# Interface mutations in a minibinder against a DUF4258 domain-containing protein

The site on this DUF4258 domain-containing protein, from the Microgenomates group, mixes charged side chains with aliphatic and aromatic ones. A binder must therefore cover nonpolar surface without stripping water from charges that it cannot pair.

Target sequence: MPRYVYTLHAQLKLKKESAAKLGINKIKIEKIIQYPEALDESEKPVIIAIGKLTETLSLNVPYRKVKDKVRIITFYPARRGRYESKILSGR

Starting minibinder, 92 residues: MPESYIEELLKIFREEGPEAAVRAFAELVKKSAEEKGNEAALEDAADFSSPSSFAALLEEGTGAAPGPLRLEEYSEEEFEKIVKILASDYLR

All structures and effects are computed predictions, with no laboratory measurement behind them. Each trial mutates the parent, meaning the best design so far. Target residues are labelled as such, and all others belong to the binder.

Trial 1. A56L with G67M is predicted to be strongly unfavorable for binding. In helix 4, A56 rests against target P62, and leucine also reaches target I48, while loop position 67 remains marginal. L57, E60 and L69 each lose a contact, suggesting that added bulk displaces the neighboring interface.

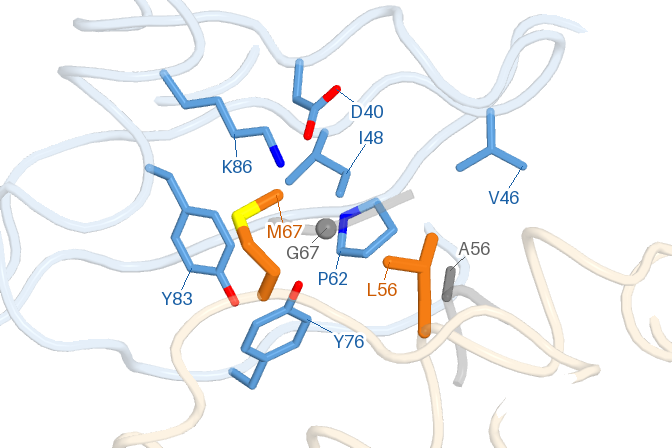
A56L and G67M near target D40, I48, P62 and Y83, with old side chains gray, new ones orange and target residues blue. Each close-up shows one of several predicted models, with close polar atoms joined by dashes; the text follows the consensus of the predictions, so the two can differ.

Trial 2. The L57F, P66N and I85F variant, as modelled, is a weaker binder. Both phenylalanines meet target H9, but the loop gives up the contacts of P66 with target D40, I48, I50, N60 and Y83, and asparagine only grazes target E84. Losing that patch plausibly outweighs the aromatic additions.

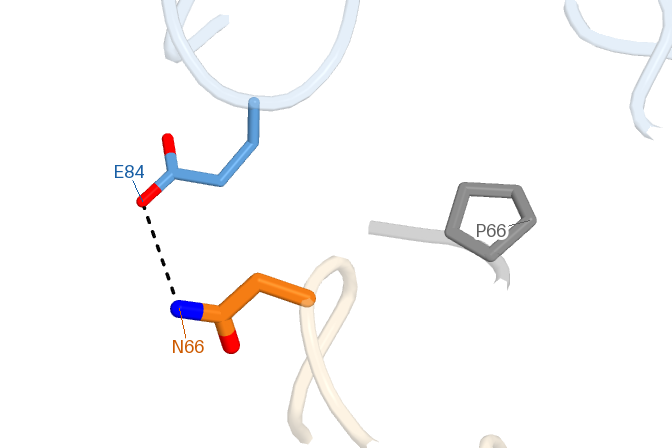
P66N near target E84, with the old binder superposed on the new pose.

Trial 3. For D47Y, R70N and D89L, the predicted outcome is a large loss of affinity. In the parent, D47 forms salt bridges with target R64 and R71, R70 pairs with target E43, and D89 hydrogen-bonds to target H9. The variant cannot be placed reliably, perhaps because so much polar pairing disappears at once.

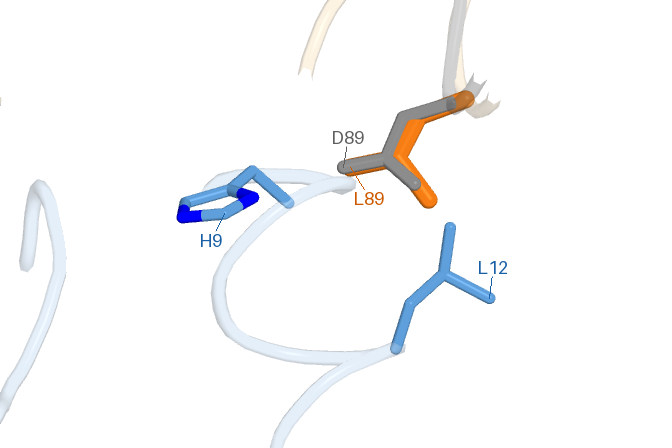
D89L beside target H9 and L12, with the variant superposed on the parent's pose.

Trial 4. The binder carrying S32A, D47E and S52D is expected to underperform the parent by far, and its binding geometry is uncertain. S32 has no stable target contact. Glutamate may overshoot the arginines paired with D47, or D52 may force a charge against the nonpolar target V46.

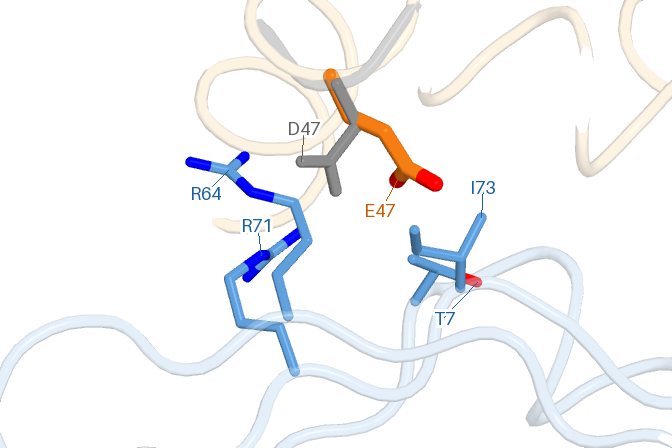
D47E near target R64 and R71, with the variant superposed on the parent's pose.

Trial 5. Versus the parent, E60K with L69F is predicted to bind worse. E60 in helix 4 hydrogen-bonds to target H9 and T74 and pairs with target K13, whereas lysine holds no lasting contact. F69 keeps the partners of leucine, so charge reversal is the likelier cause, even though E59 takes over bonds to target K13 and T74.

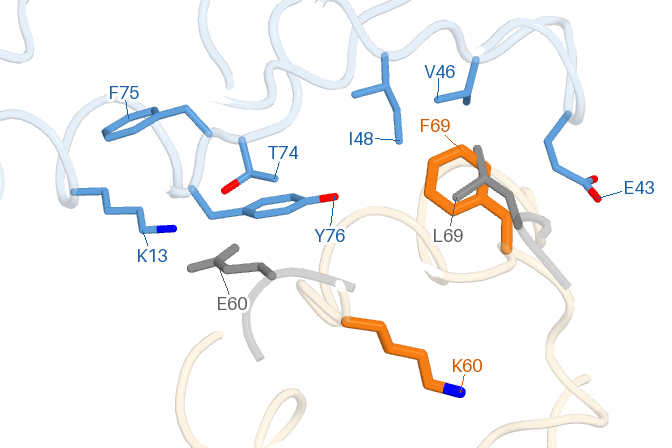
E60K and L69F with target K13, E43, V46, I48, T74 and Y76.

Trial 6. E59S with L69K is computed to be tighter and becomes the parent. Serine preserves the helix 4 contact with target Y76. Lysine leaves the patch at target E43, V46 and I48, which P68 partly takes over, and R70 loses its salt bridge. These exchanges do not clearly explain the gain.

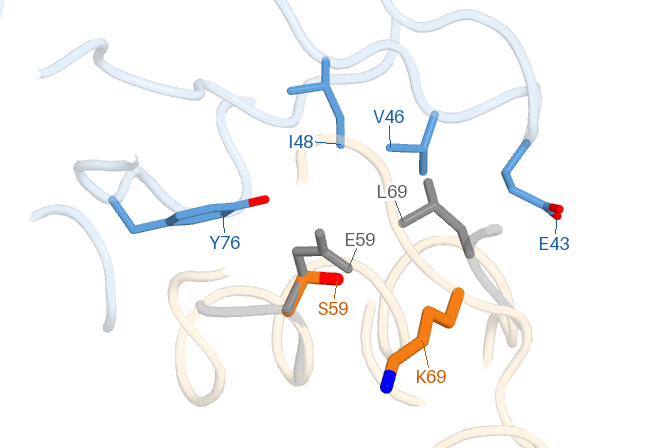
E59S and L69K with target E43, V46, I48 and Y76.

Trial 7. The predicted effect of F48Y is unfavorable for binding. F48 in helix 3 has no persistent target partner, and tyrosine only brushes target T7 and H9. The added hydroxyl may shed water without gaining a hydrogen bond in return.

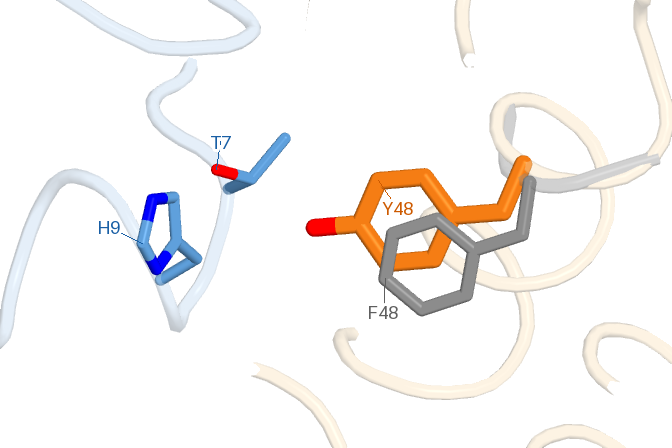
F48Y near target T7 and H9.

Trial 8. Modelled with the target, the K30R, A46E and A65E variant appears to be a stronger binder, and it becomes the parent. Positions 30 and 46 stay off the interface, and E65 only skims target R79. P68 loses its packing, but A64 gains a backbone-to-backbone hydrogen bond with target R79, suggesting a better-seated loop.

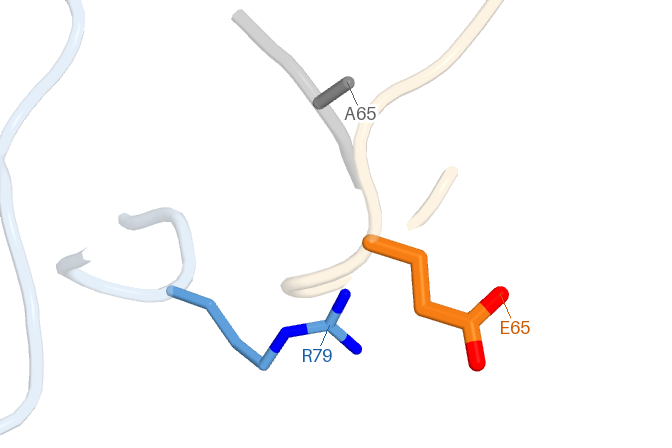
A65E near target R79, with the old binder superposed on the new pose.

Trial 9. E43D, I85V and D89Q give a predicted loss of affinity. E43 in helix 3 forms salt bridges with target K69 and R71, whereas the shorter aspartate scarcely reaches the latter. Position 85 stays peripheral, and Q89 retains the bond to target H9. Reduced reach may be responsible, although the charge at 89 and the A64 backbone bond also disappear.

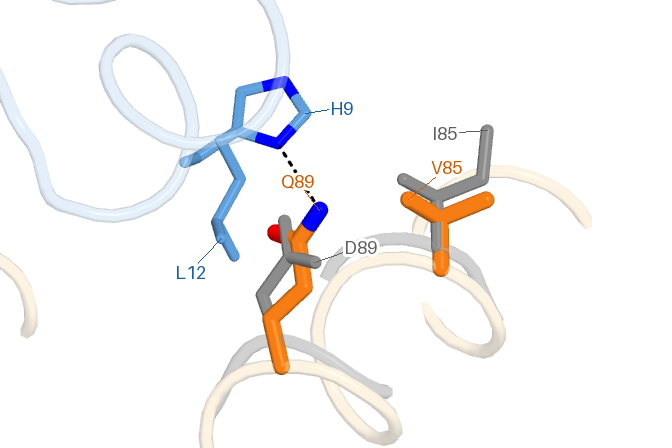
D89Q and I85V beside target H9 and L12.

Trial 10. With Y90L, the binder is predicted to fall far short of the parent. Y90 in helix 5 lies against target L8 and H9 and hydrogen-bonds to their backbone. Leucine has neither ring nor hydroxyl, and no dependable bound arrangement emerges.

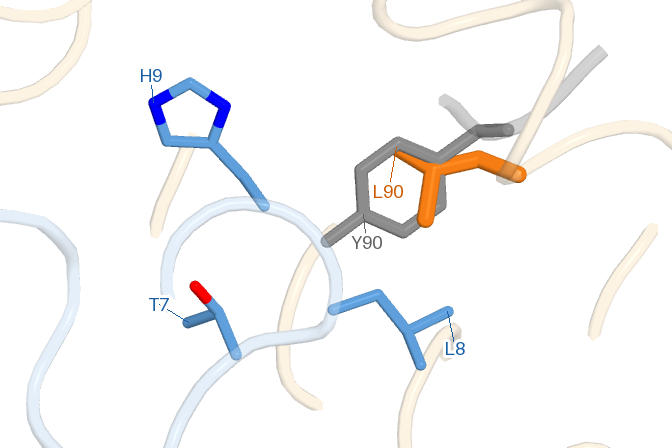
Y90L with target T7, L8 and H9.

Trial 11. Compared with the parent, E65M binds better in the prediction and is carried forward. Both side chains make only glancing contact with target R79, while E60 gains packing against target H9. The local contacts leave the benefit unexplained.

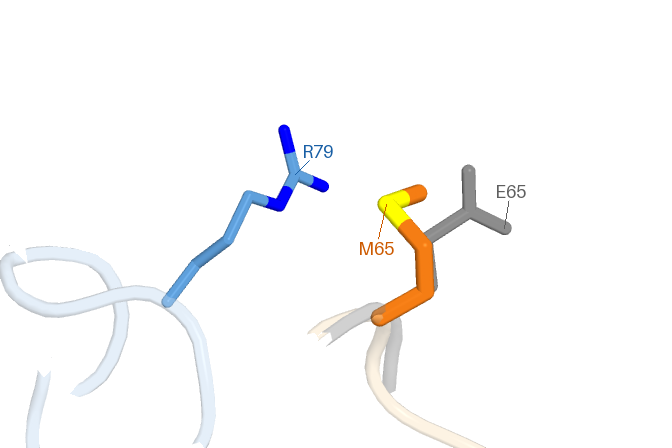
E65M near target R79.

Trial 12. S53A with A56I is computed to be much looser than the parent. Position 53 touches the target only lightly either way. Isoleucine extends beyond target P62 to target E43, V46 and I48, while S52 loses target V46 and the A64 backbone bond breaks. As in trial 1, bulk at 56 may shift helix 4.

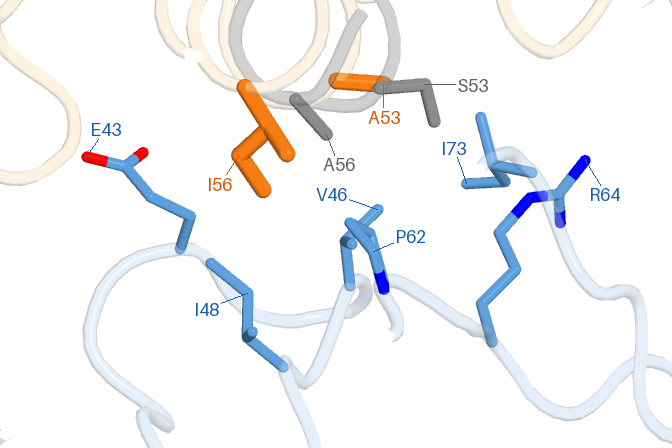
S53A and A56I among target V46, I48, P62, R64 and I73.

Trial 13. For S52K with L86Q, a large drop in affinity is predicted. In the parent, S52 fits against target E43 and V46, and L86 against target H9. The variant has no well-defined placement, and either crowding by lysine or lost nonpolar packing at 86 could account for that.

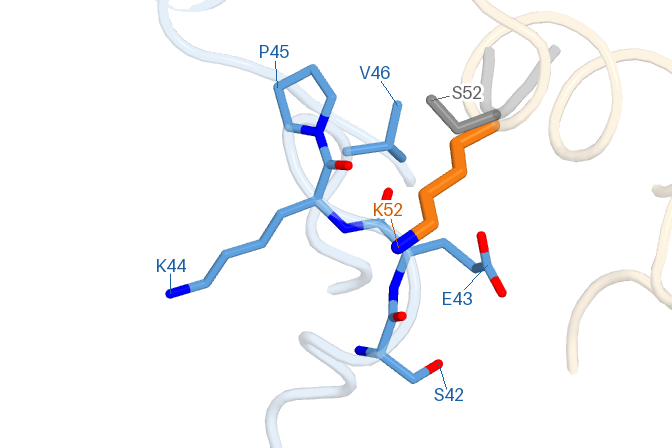
S52K near target E43, K44 and V46, with the variant superposed on the parent's pose.

Trial 14. The binder carrying Y90I is expected to trail the parent by a wide margin. Isoleucine still touches target L8 but loses the packing on target H9 and the backbone hydrogen bonds. New contacts from D44 and D47 do not compensate. Together with Y90L, this suggests that hydrophobicity alone is insufficient here.

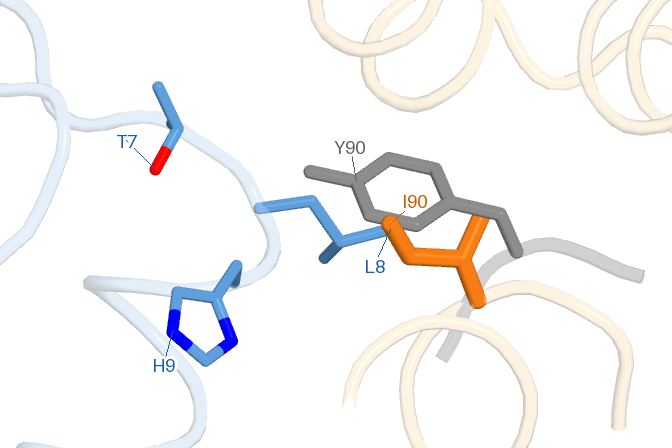
Y90I with target T7, L8 and H9.

Trial 15. Against the parent, P68K is modelled to bind worse. Neither residue engages the target consistently, yet the bond from A64 to target R79 is lost. Proline restricts the backbone and may help hold the loop in shape.

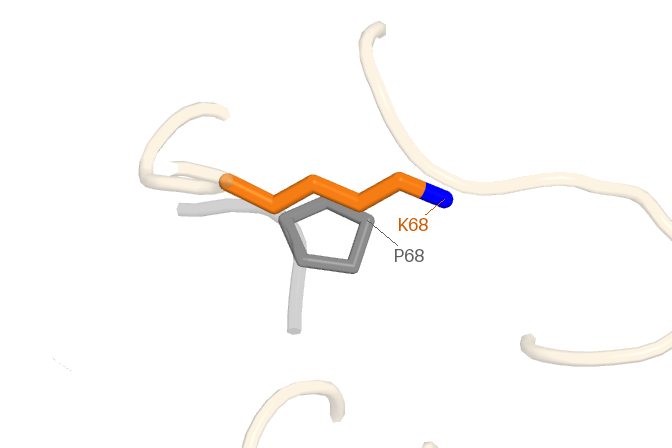
P68K, with no target residue near enough to be drawn.

Trial 16. A64S is predicted to be looser than the parent. Alanine sits against target A78 and bonds to the backbone of target R79, and serine keeps neither interaction. A salt bridge that the parent now makes between K69 and target D40 also goes. Even a small polar addition seems to unseat this loop.

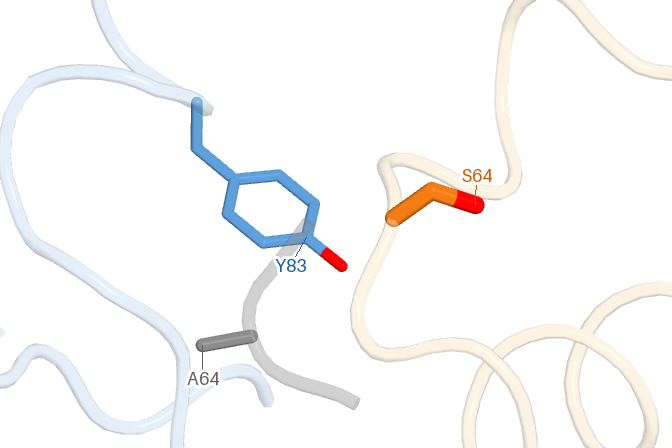
A64S with target Y83, with the old binder superposed on the new pose.

Trial 17. N38D, A56I and D89Q have a strongly unfavorable computed effect on binding. Loop position 38 stays off the interface, and Q89 keeps the bond to target H9. I56 adds target V46 and I48, while S52, L57 and S59 each lose packing, again consistent with crowding along helix 4.

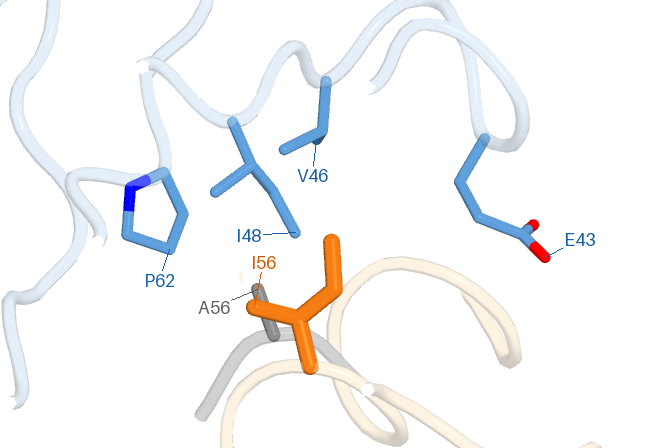
A56I with target E43, V46, I48 and P62.

The best design is the product of trial 11, carrying K30R, A46E, E59S, A65M and L69K relative to the start. It is predicted to bind far better than the starting design, with a confidently modelled interface.

Final sequence: MPESYIEELLKIFREEGPEAAVRAFAELVRKSAEEKGNEAALEDAEDFSSPSSFAALLSEGTGAMPGPKRLEEYSEEEFEKIVKILASDYLR

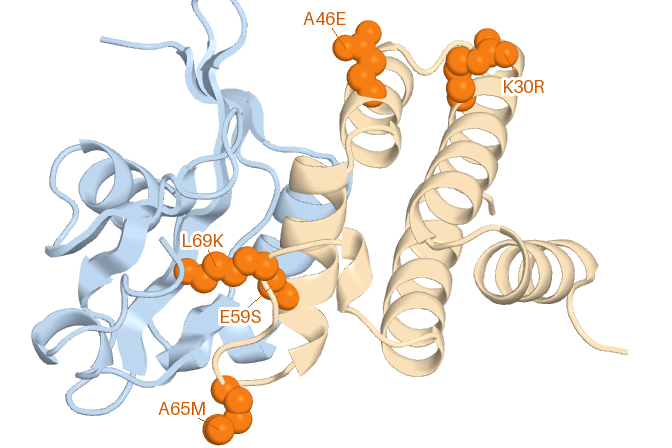
The final complex, with the target pale blue, the binder pale orange and side chains that differ from the start as orange spheres.

The predictions favor acidic side chains facing the target's basic residues: E43, D44 and D47 at target R71, D47 also at target R64, and E60 at target K13. Around target L8 and H9, they favor tyrosine at 90, which supplies both packing and backbone hydrogen bonds, alongside L86 and D89. Helix 4 appears to fit best with small residues at 52 and 56, while L57 covers target I73 and T74. In the loop, A64 and P68 are preferred, apparently to sustain backbone pairing with target R79.

Single mutations argue against aliphatic replacements at 90, tyrosine at 48, serine at 64 and lysine at 68. Combined mutations suggest, less directly, avoiding bulk at 56, charge at 52, loss of P66, and changes to the length or charge of the paired acids.